Interviewer: How does a nanobody grip a site made mostly of loops, where charged and polar groups leave little hydrophobic surface to bury? The target is a bacterial protein, plasmid maintenance system killer.

Its sequence is: MIRDFADREAERIWSGRKSRKLPPDMQSVALRKLRLLNQARALSDLRIPPGNRLEAPKGDRSGQFSIRINDQWRICFVWTEGGPAHVEIVDYHG

The starting nanobody is: QVQLQESGGGLVQAGGSLRLSCTTSGFTISGNILSWFRQAPGEEREFVGEIRGANGYTRYADSVKGRFTISRDNAKNTFYLQMNSLKTEDTAVYYCARLVGGGYPYRPEGYSPWGQGTQVTVSS

Here is the predicted structure of the unmutated complex.
């Protein structure tokens, strides 16, 4: 279960609202991915479906994991025993 | 039973150093995010820094960045706050806590349980 958000726009989408700051065409996929994230009981659950492209980023986000929304956007989070924490939507090409 | 206990506080002169310890039980450090907060009299608890138990990565509040370092020893169920170049403004009760969520990031409402606190006093 999602522990907290580090991003107001991700939290807004999670609560069923539209974000005025994120592209409209990615928000329904973002919500679906957030629901998958909330249901995960182990990190390995997020490898399915394979389109999640579960990854451990390097550099400034080392220590996090990410799953894909699309080619430009990902959900980043820190995995804990109680579930994902510090959840945020990140522009990888901004 | 989940517990955290701070130790190592005391009186120190400005410019000095002090190391705090937080001993944990009832959970693994490696599966959790653990944090230090501090509280000066009449103020709210303020985030100081965190350590991600799985890989040891840390993050700090701007006010302590470059002066404070968090580390852990998973085998001892203990994590630490090394405080260098201490200032009188660092005077506070220091708390360790575990992230559980349910609030905005880096705010006290997302943490449980808390230790009882250890006093750090920095004199000029």
């Amino acid at each position: 279960m999602i522990r907290d958000f580090a991003d107001r726009e991700a939290e807004r989408i999670w609560s069923g609202r539209k974000s005025r700051k994120l592209p409209p065409d990615m928000q329904s996929v973002a919500l679906r991915k957030l629901r998958l994230l909330n249901q995960a009981r182990a990190l390995s659950d997020l490898r399915i479906p394979p389109g999640n492209r579960l990854e451990a980023p390097k550099g400034d986000r080392s220590g996090q994991f990410s799953i894909r929304i699309n080619d430009q956007w990902r959900i980043c989070f820190v995995w804990t025993e109680g579930g994902p924490a510090h959840v945020e939507i990140v522009d990888y090409h901004g | 039973q989940v517990q955290l206990q701070e130790s190592g506080g005391g009186l120190v002169q400005a410019g000095g150093s002090l190391r705090l310890s937080c001993t944990t039980s009832g959970f693994t450090i490696s599966g959790n995010i653990l944090s230090w907060f501090r509280q000066a009299p009449g103020e709210e608890r303020e985030f100081v820094g965190e350590i991600r138990g799985a890989n040891g990565y840390t993050r700090y509040a701007d006010s302590v960045k470059g002066r404070f370092t968090i580390s852990r020893d998973n085998a001892k169920n203990t994590f630490y706050l090394q405080m260098n170049s201490l200032k009188t403004e660092d005077t506070a009760v220091y708390y360790c806590a575990r992230l559980v969520g349910g609030g905005y990031p880096y705010r006290p409402e997302g943490y449980s349980p808390w230790g009882q606190g250890t006093q750090v006093t920095v004199s000029s």

Designer: Every structure and change in binding here comes from computation, with no laboratory measurement. Numbering runs sequentially along each chain, without an antibody scheme. Each step modifies the template, meaning the best design so far, and is compared with it.

Interviewer: What does Y104T do in the binder's CDR3?

Designer: It gives a poorer predicted binder. Neither the start nor this variant is placed reliably on the target, so contacts cannot explain the cost of losing the ring.

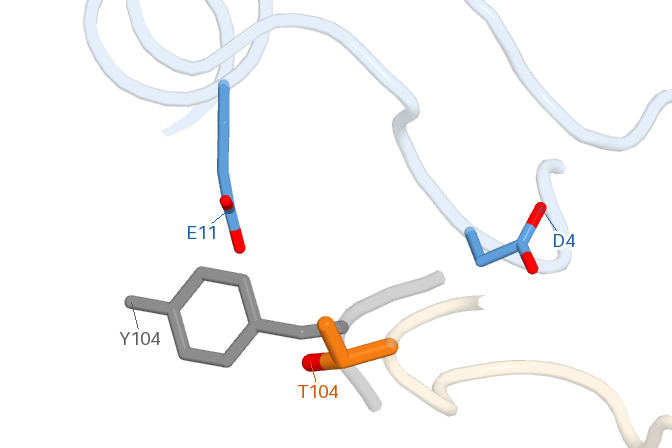
Y104T, with the old side chain gray, the new one orange, and target D4 and E11 blue. Throughout, dashed lines are the polar contacts of just the one model drawn; the text counts only contacts that most of the models share.

Interviewer: And R52W, in CDR2?

Designer: That is a far better predicted binder and becomes the template. With arginine the docking is uncertain, whereas W52 rests against target G63, Q64 and V78. The broad indole probably covers this uncharged patch better than a flexible cation can.

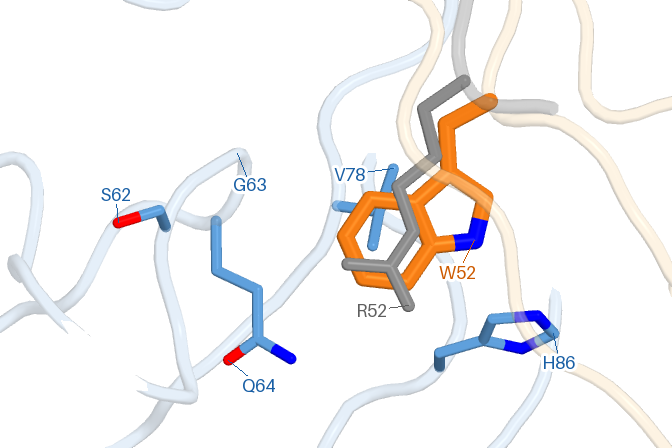
R52W beside target G63, Q64 and V78.

Interviewer: What about L99M in CDR3?

Designer: It is predicted to destabilize the complex greatly. Leucine lies against target D4, while methionine also reaches R3 and A85. The contacts do not explain the loss, but they show that touching more residues need not help.

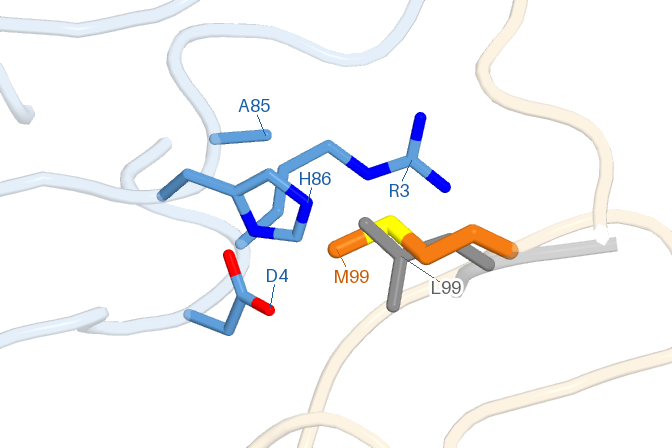
L99M with target R3, D4 and A85.

Interviewer: Suppose N32E in CDR1 comes with Y104R.

Designer: The pair makes a much poorer predicted binder, with no dependable placement. In the template, N32 grazes target E81 and Y104 leans on target E11. Glutamate might repel E81, and arginine gives up aromatic packing, but their effects cannot be separated.

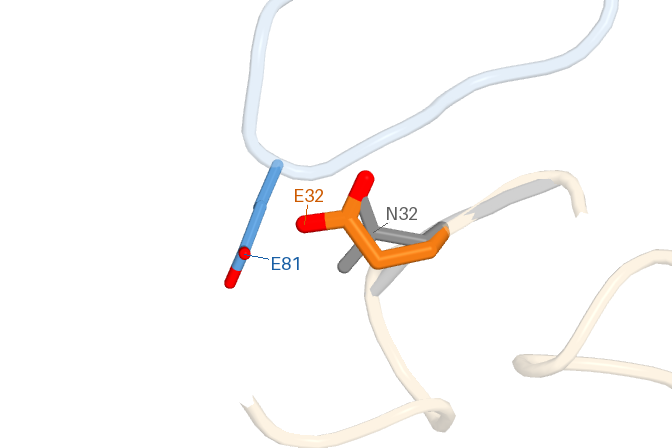
N32E near target E81, overlaid on the template's pose.

Interviewer: How does I33S fare in CDR1?

Designer: Strong destabilization is predicted, and the docking becomes uncertain. I33 sits against target V78 and T80, whose methyl groups a small, polar serine probably cannot cover.

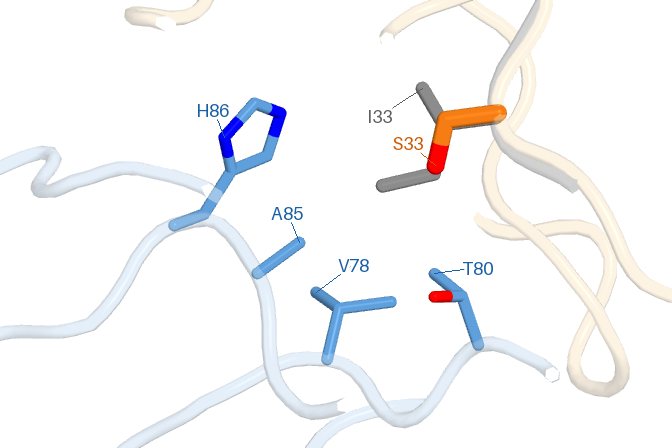
I33S near target V78 and T80, overlaid on the template's pose.

Interviewer: And I33N together with Y57R in CDR2?

Designer: This is a far poorer predicted binder, without a clear orientation. Asparagine puts an amide where isoleucine meets target V78 and T80, while arginine replaces a ring lying on target S62 and G63. Either loss of packing could be responsible.

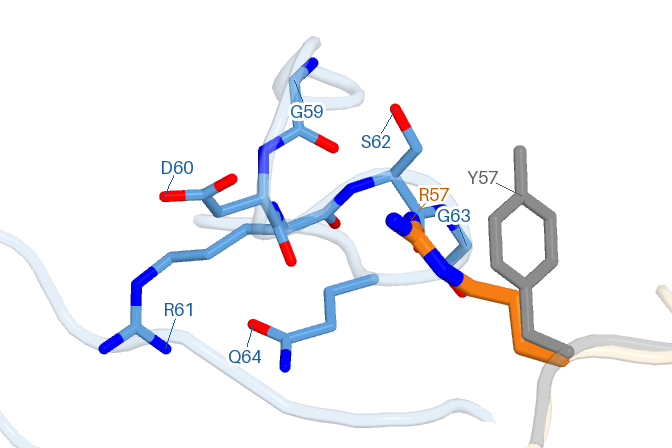
Y57R near target S62 and G63, overlaid on the template's pose.

Interviewer: What happens with G101H and Y104K in CDR3?

Designer: Together they are predicted to destabilize the complex severely, leaving no trustworthy arrangement. G101 skims target R3 and D4, where histidine may not fit. Lysine might seem a natural partner for target E11, but it removes the ring resting there. Neither substitution can be blamed alone.

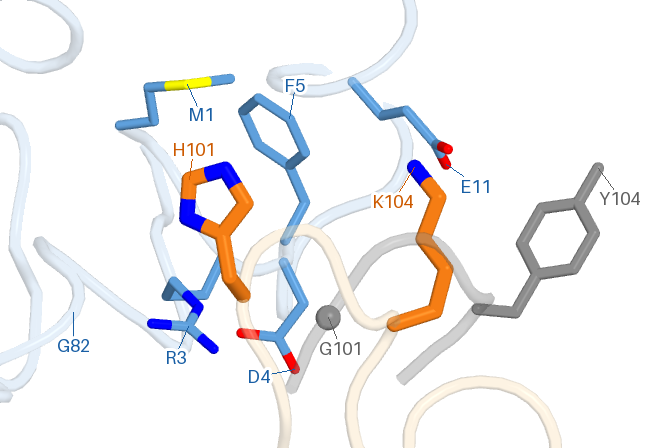
G101H and Y104K near target R3, D4 and E11, overlaid on the template's pose.

Interviewer: What does V100W do in the same loop?

Designer: It yields a poorer predicted binder. The backbone hydrogen bond to target R3 survives, and tryptophan adds packing there. Elsewhere, binder N32 and W52 gain contact with target E81 and H86, respectively. However, binder N55 loses its hydrogen bond to target G63, and binder Y57 leaves S62 and G63. Those CDR2 losses seem to outweigh the gains.

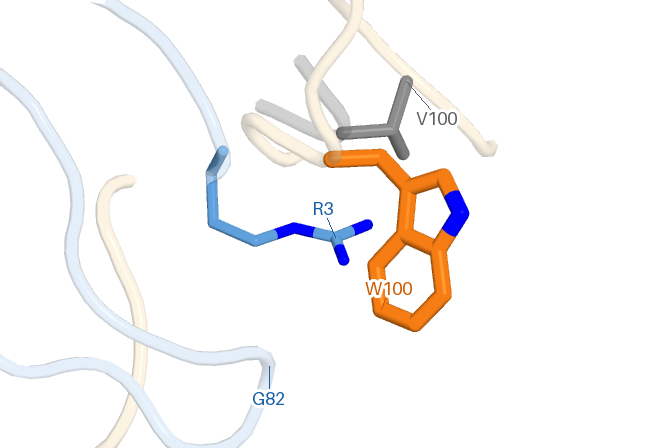
V100W beside target R3 and G82.

Interviewer: How about another aromatic, W52Y?

Designer: It is a much poorer predicted binder and cannot be placed with confidence. Tyrosine's single ring may be unable to span target G63, Q64 and V78 as the indole does.

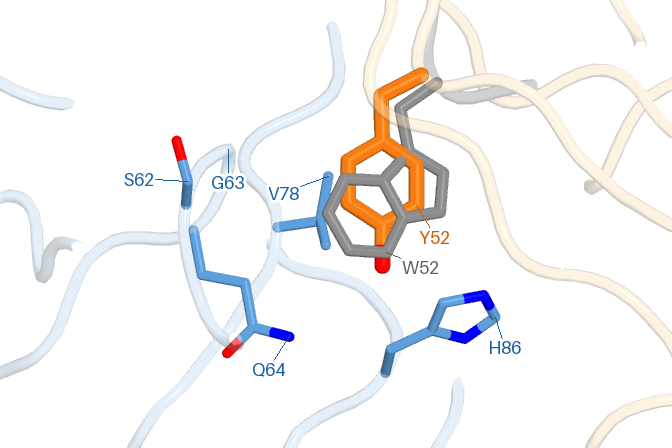
W52Y with target G63, Q64 and V78.

Interviewer: And exchanging isomers, with I33L?

Designer: That is predicted to destabilize the complex sharply. Packing against target V78 and T80 gives way to an unresolved interface. Since leucine matches isoleucine in size and is similarly hydrophobic, the position of the branch probably matters.

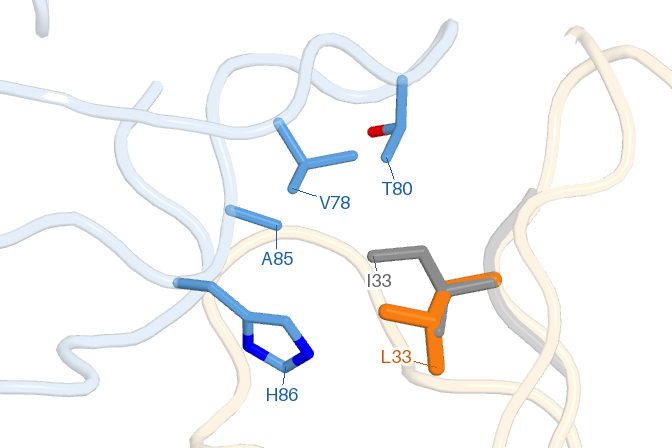
I33L near target V78 and T80, overlaid on the template's pose.

Interviewer: What follows from N55L in CDR2?

Designer: A far poorer predicted binder, with no settled position. The N55 amide hydrogen-bonds to the backbone of target G63. Leucine has a similar outline but no polar group, so it presumably forfeits that anchor.

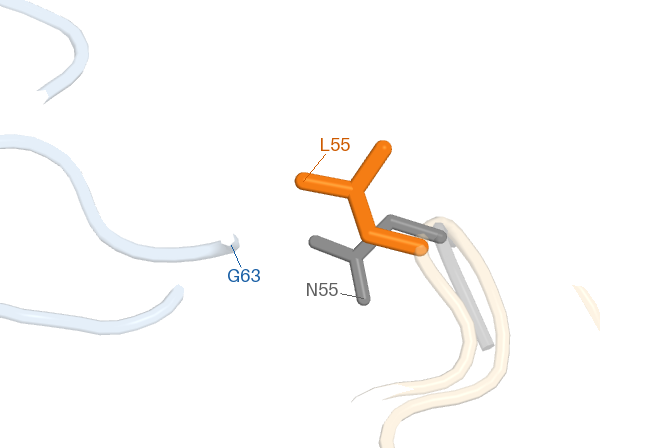
N55L beside target G63.

Interviewer: And Y106Q in CDR3?

Designer: The prediction is a large destabilization, with unreliable docking. Y106 only brushes target H86, so direct contact hardly accounts for it. The ring may help support the binder's own loop.

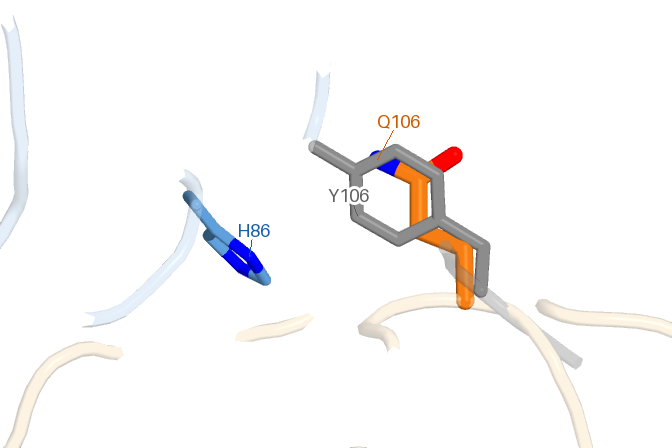
Y106Q near target H86, overlaid on the template's pose.

Interviewer: What about W52I?

Designer: Isoleucine makes a far poorer predicted binder, with no convincing fit to replace tryptophan's on target G63, Q64 and V78. Taken with tyrosine and arginine, this suggests that the patch needs a broad, flat surface, and that hydrophobicity alone is insufficient.

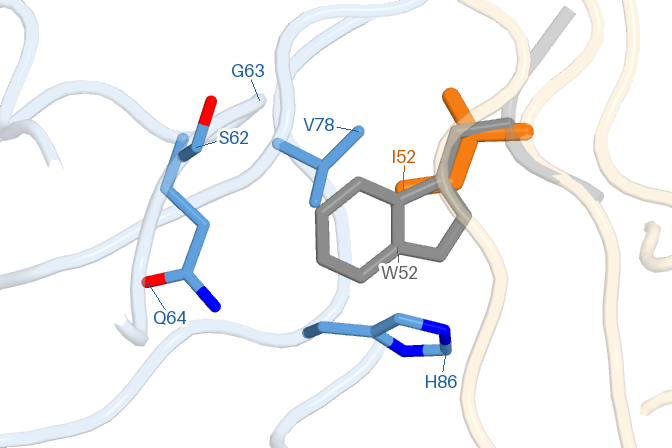
W52I with target G63, Q64 and V78.

Interviewer: How does Y104W compare?

Designer: It is predicted to stabilize the complex and joins W52 in the template. Tyrosine lies against target E11, while tryptophan also reaches F5, A6, D7 and R8. The larger ring plausibly covers more of the stretch where the target's loop enters a helix.

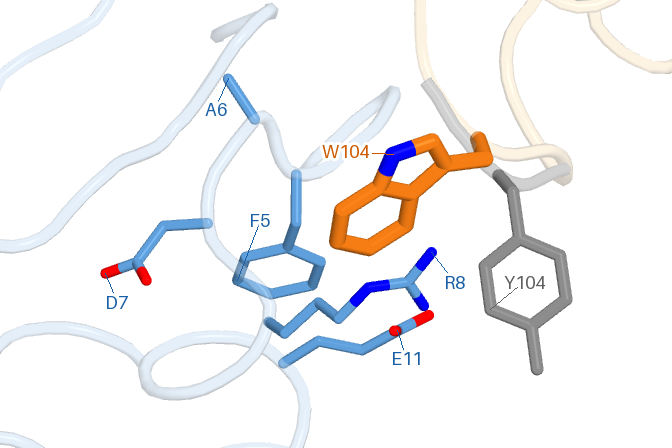
Y104W beside target F5, A6, D7, R8 and E11.

Interviewer: What if T28R in CDR1 accompanies W52N?

Designer: That step gives a much poorer predicted binder, whose placement is doubtful. T28 scarcely meets target E81, whereas W52 covers target G63, Q64 and V78. The other variants at 52 make losing the indole the likelier cause, though this pair does not isolate it.

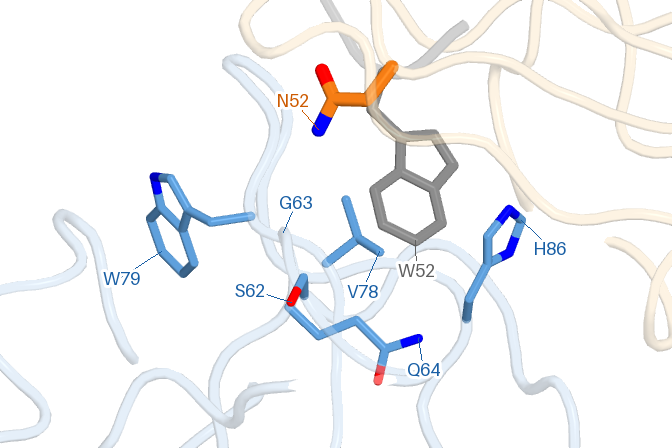
W52N with target G63, Q64 and V78.

Interviewer: And Y57K?

Designer: Predicted binding is essentially unchanged, so the template keeps tyrosine. The ring lies on target S62 and G63, while lysine rests against S62 and hydrogen-bonds to it. Binder E50 gains contact with target H86, but binder W104 loses target A6 and D7, and binder P105 loses target D4. These changes may roughly cancel.

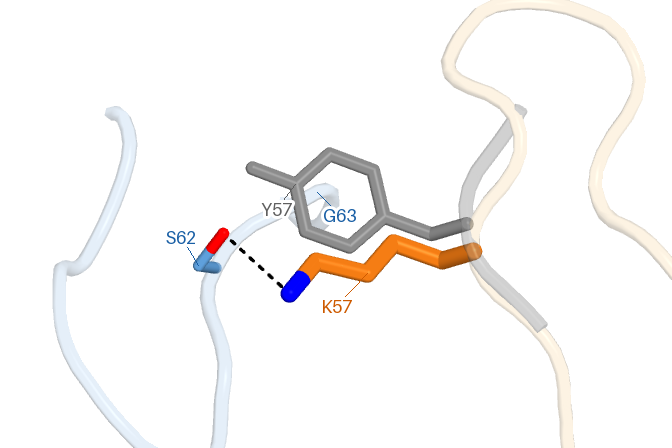
Y57K beside target S62 and G63.

Interviewer: What does P105M do in CDR3?

Designer: It makes a better predicted binder and is carried forward. Proline touches target D4, F5 and A6. Methionine touches F5, A6 and H86, and its backbone hydrogen-bonds to that of F5. Binder G103 also pairs with the F5 backbone and binder E50 meets H86, although W104 loses target E11. Proline lacks a backbone NH and restricts the chain, so replacing it may let the two backbones align.

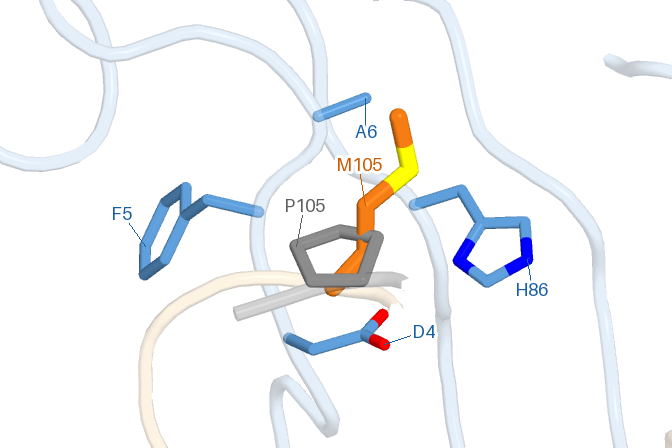
P105M with target D4, F5, A6 and H86.

Interviewer: And G103S combined with W104Y?

Designer: The combination is predicted to stabilize the complex and becomes the template. S103 keeps the backbone bond to target F5 and adds a hydrogen bond to target E11. Y104 retains tryptophan's contacts with target A6, D7 and R8, but not F5. Serine's hydroxyl may be useful, or tyrosine may suit the loop once M105 is present, but neither substitution is assessed alone here.

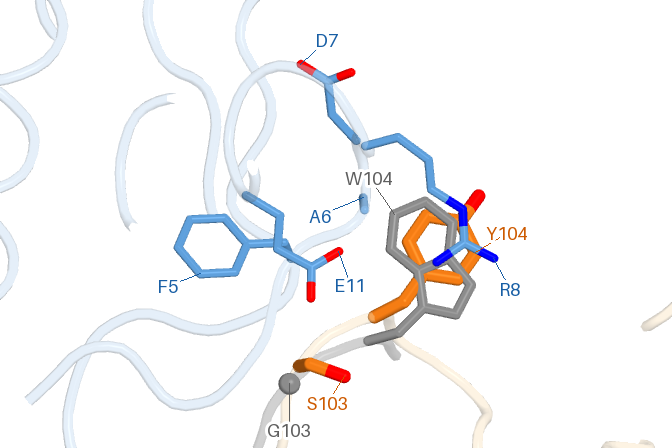
G103S and W104Y beside target F5, A6, D7, R8 and E11.

Interviewer: What about I33L with E50T in CDR2?

Designer: They give a far poorer predicted binder with no reliable orientation. In the template, I33 contacts target V78, T80 and H86, while E50 rests against H86 and hydrogen-bonds to it. Threonine may be too short for that bond, but I33L is damaging alone in an earlier template, so the cost of E50T is unknown.

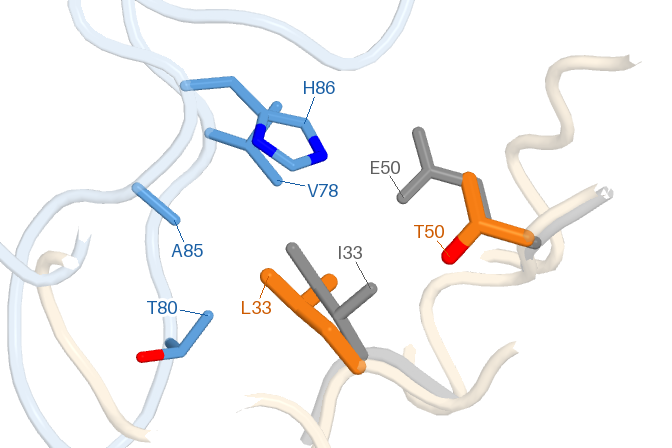
I33L and E50T near target V78, T80 and H86, overlaid on the template's pose.

Interviewer: Which design comes out best overall?

Designer: The one carrying R52W, G103S and P105M, with position 104 back to tyrosine. It is a far better predicted binder than the start, and its interface is modelled with confidence.

Its sequence is: QVQLQESGGGLVQAGGSLRLSCTTSGFTISGNILSWFRQAPGEEREFVGEIWGANGYTRYADSVKGRFTISRDNAKNTFYLQMNSLKTEDTAVYYCARLVGGSYMYRPEGYSPWGQGTQVTVSS

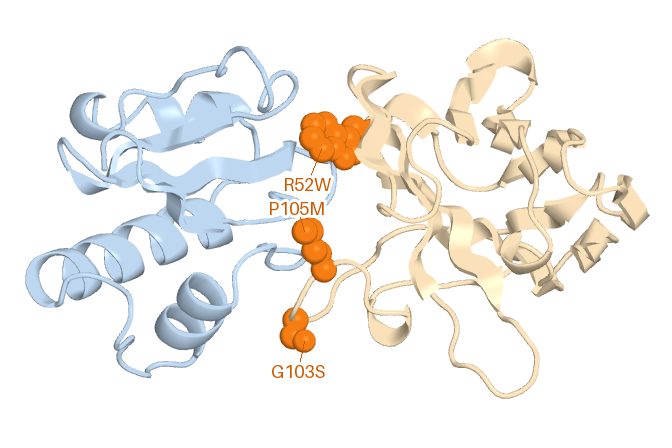
The whole final complex, with the target pale blue, the binder pale orange, and side chains that differ from the start as orange spheres.

Interviewer: So what does this target want from a binder?

Designer: The predictions favor closely fitted packing around target V78, with tryptophan at binder position 52 and isoleucine at 33. Nearby, they favor asparagine at 55, bonding to the backbone of target G63, while 57 accepts tyrosine or lysine. Binder E50 bonds to target H86, though its separate contribution is unknown.

In CDR3, they favor a backbone that pairs with target R3 and F5, with methionine over proline at 105. The best combination has serine at 103 reaching target E11 and an aromatic at 104, and it retains binder L99, V100 and Y106.

They argue against replacing the indole at 52, changing the branching or polarity at 33, removing the amide at 55, or adding bulk that gains contacts in CDR3 at the expense of those in CDR2.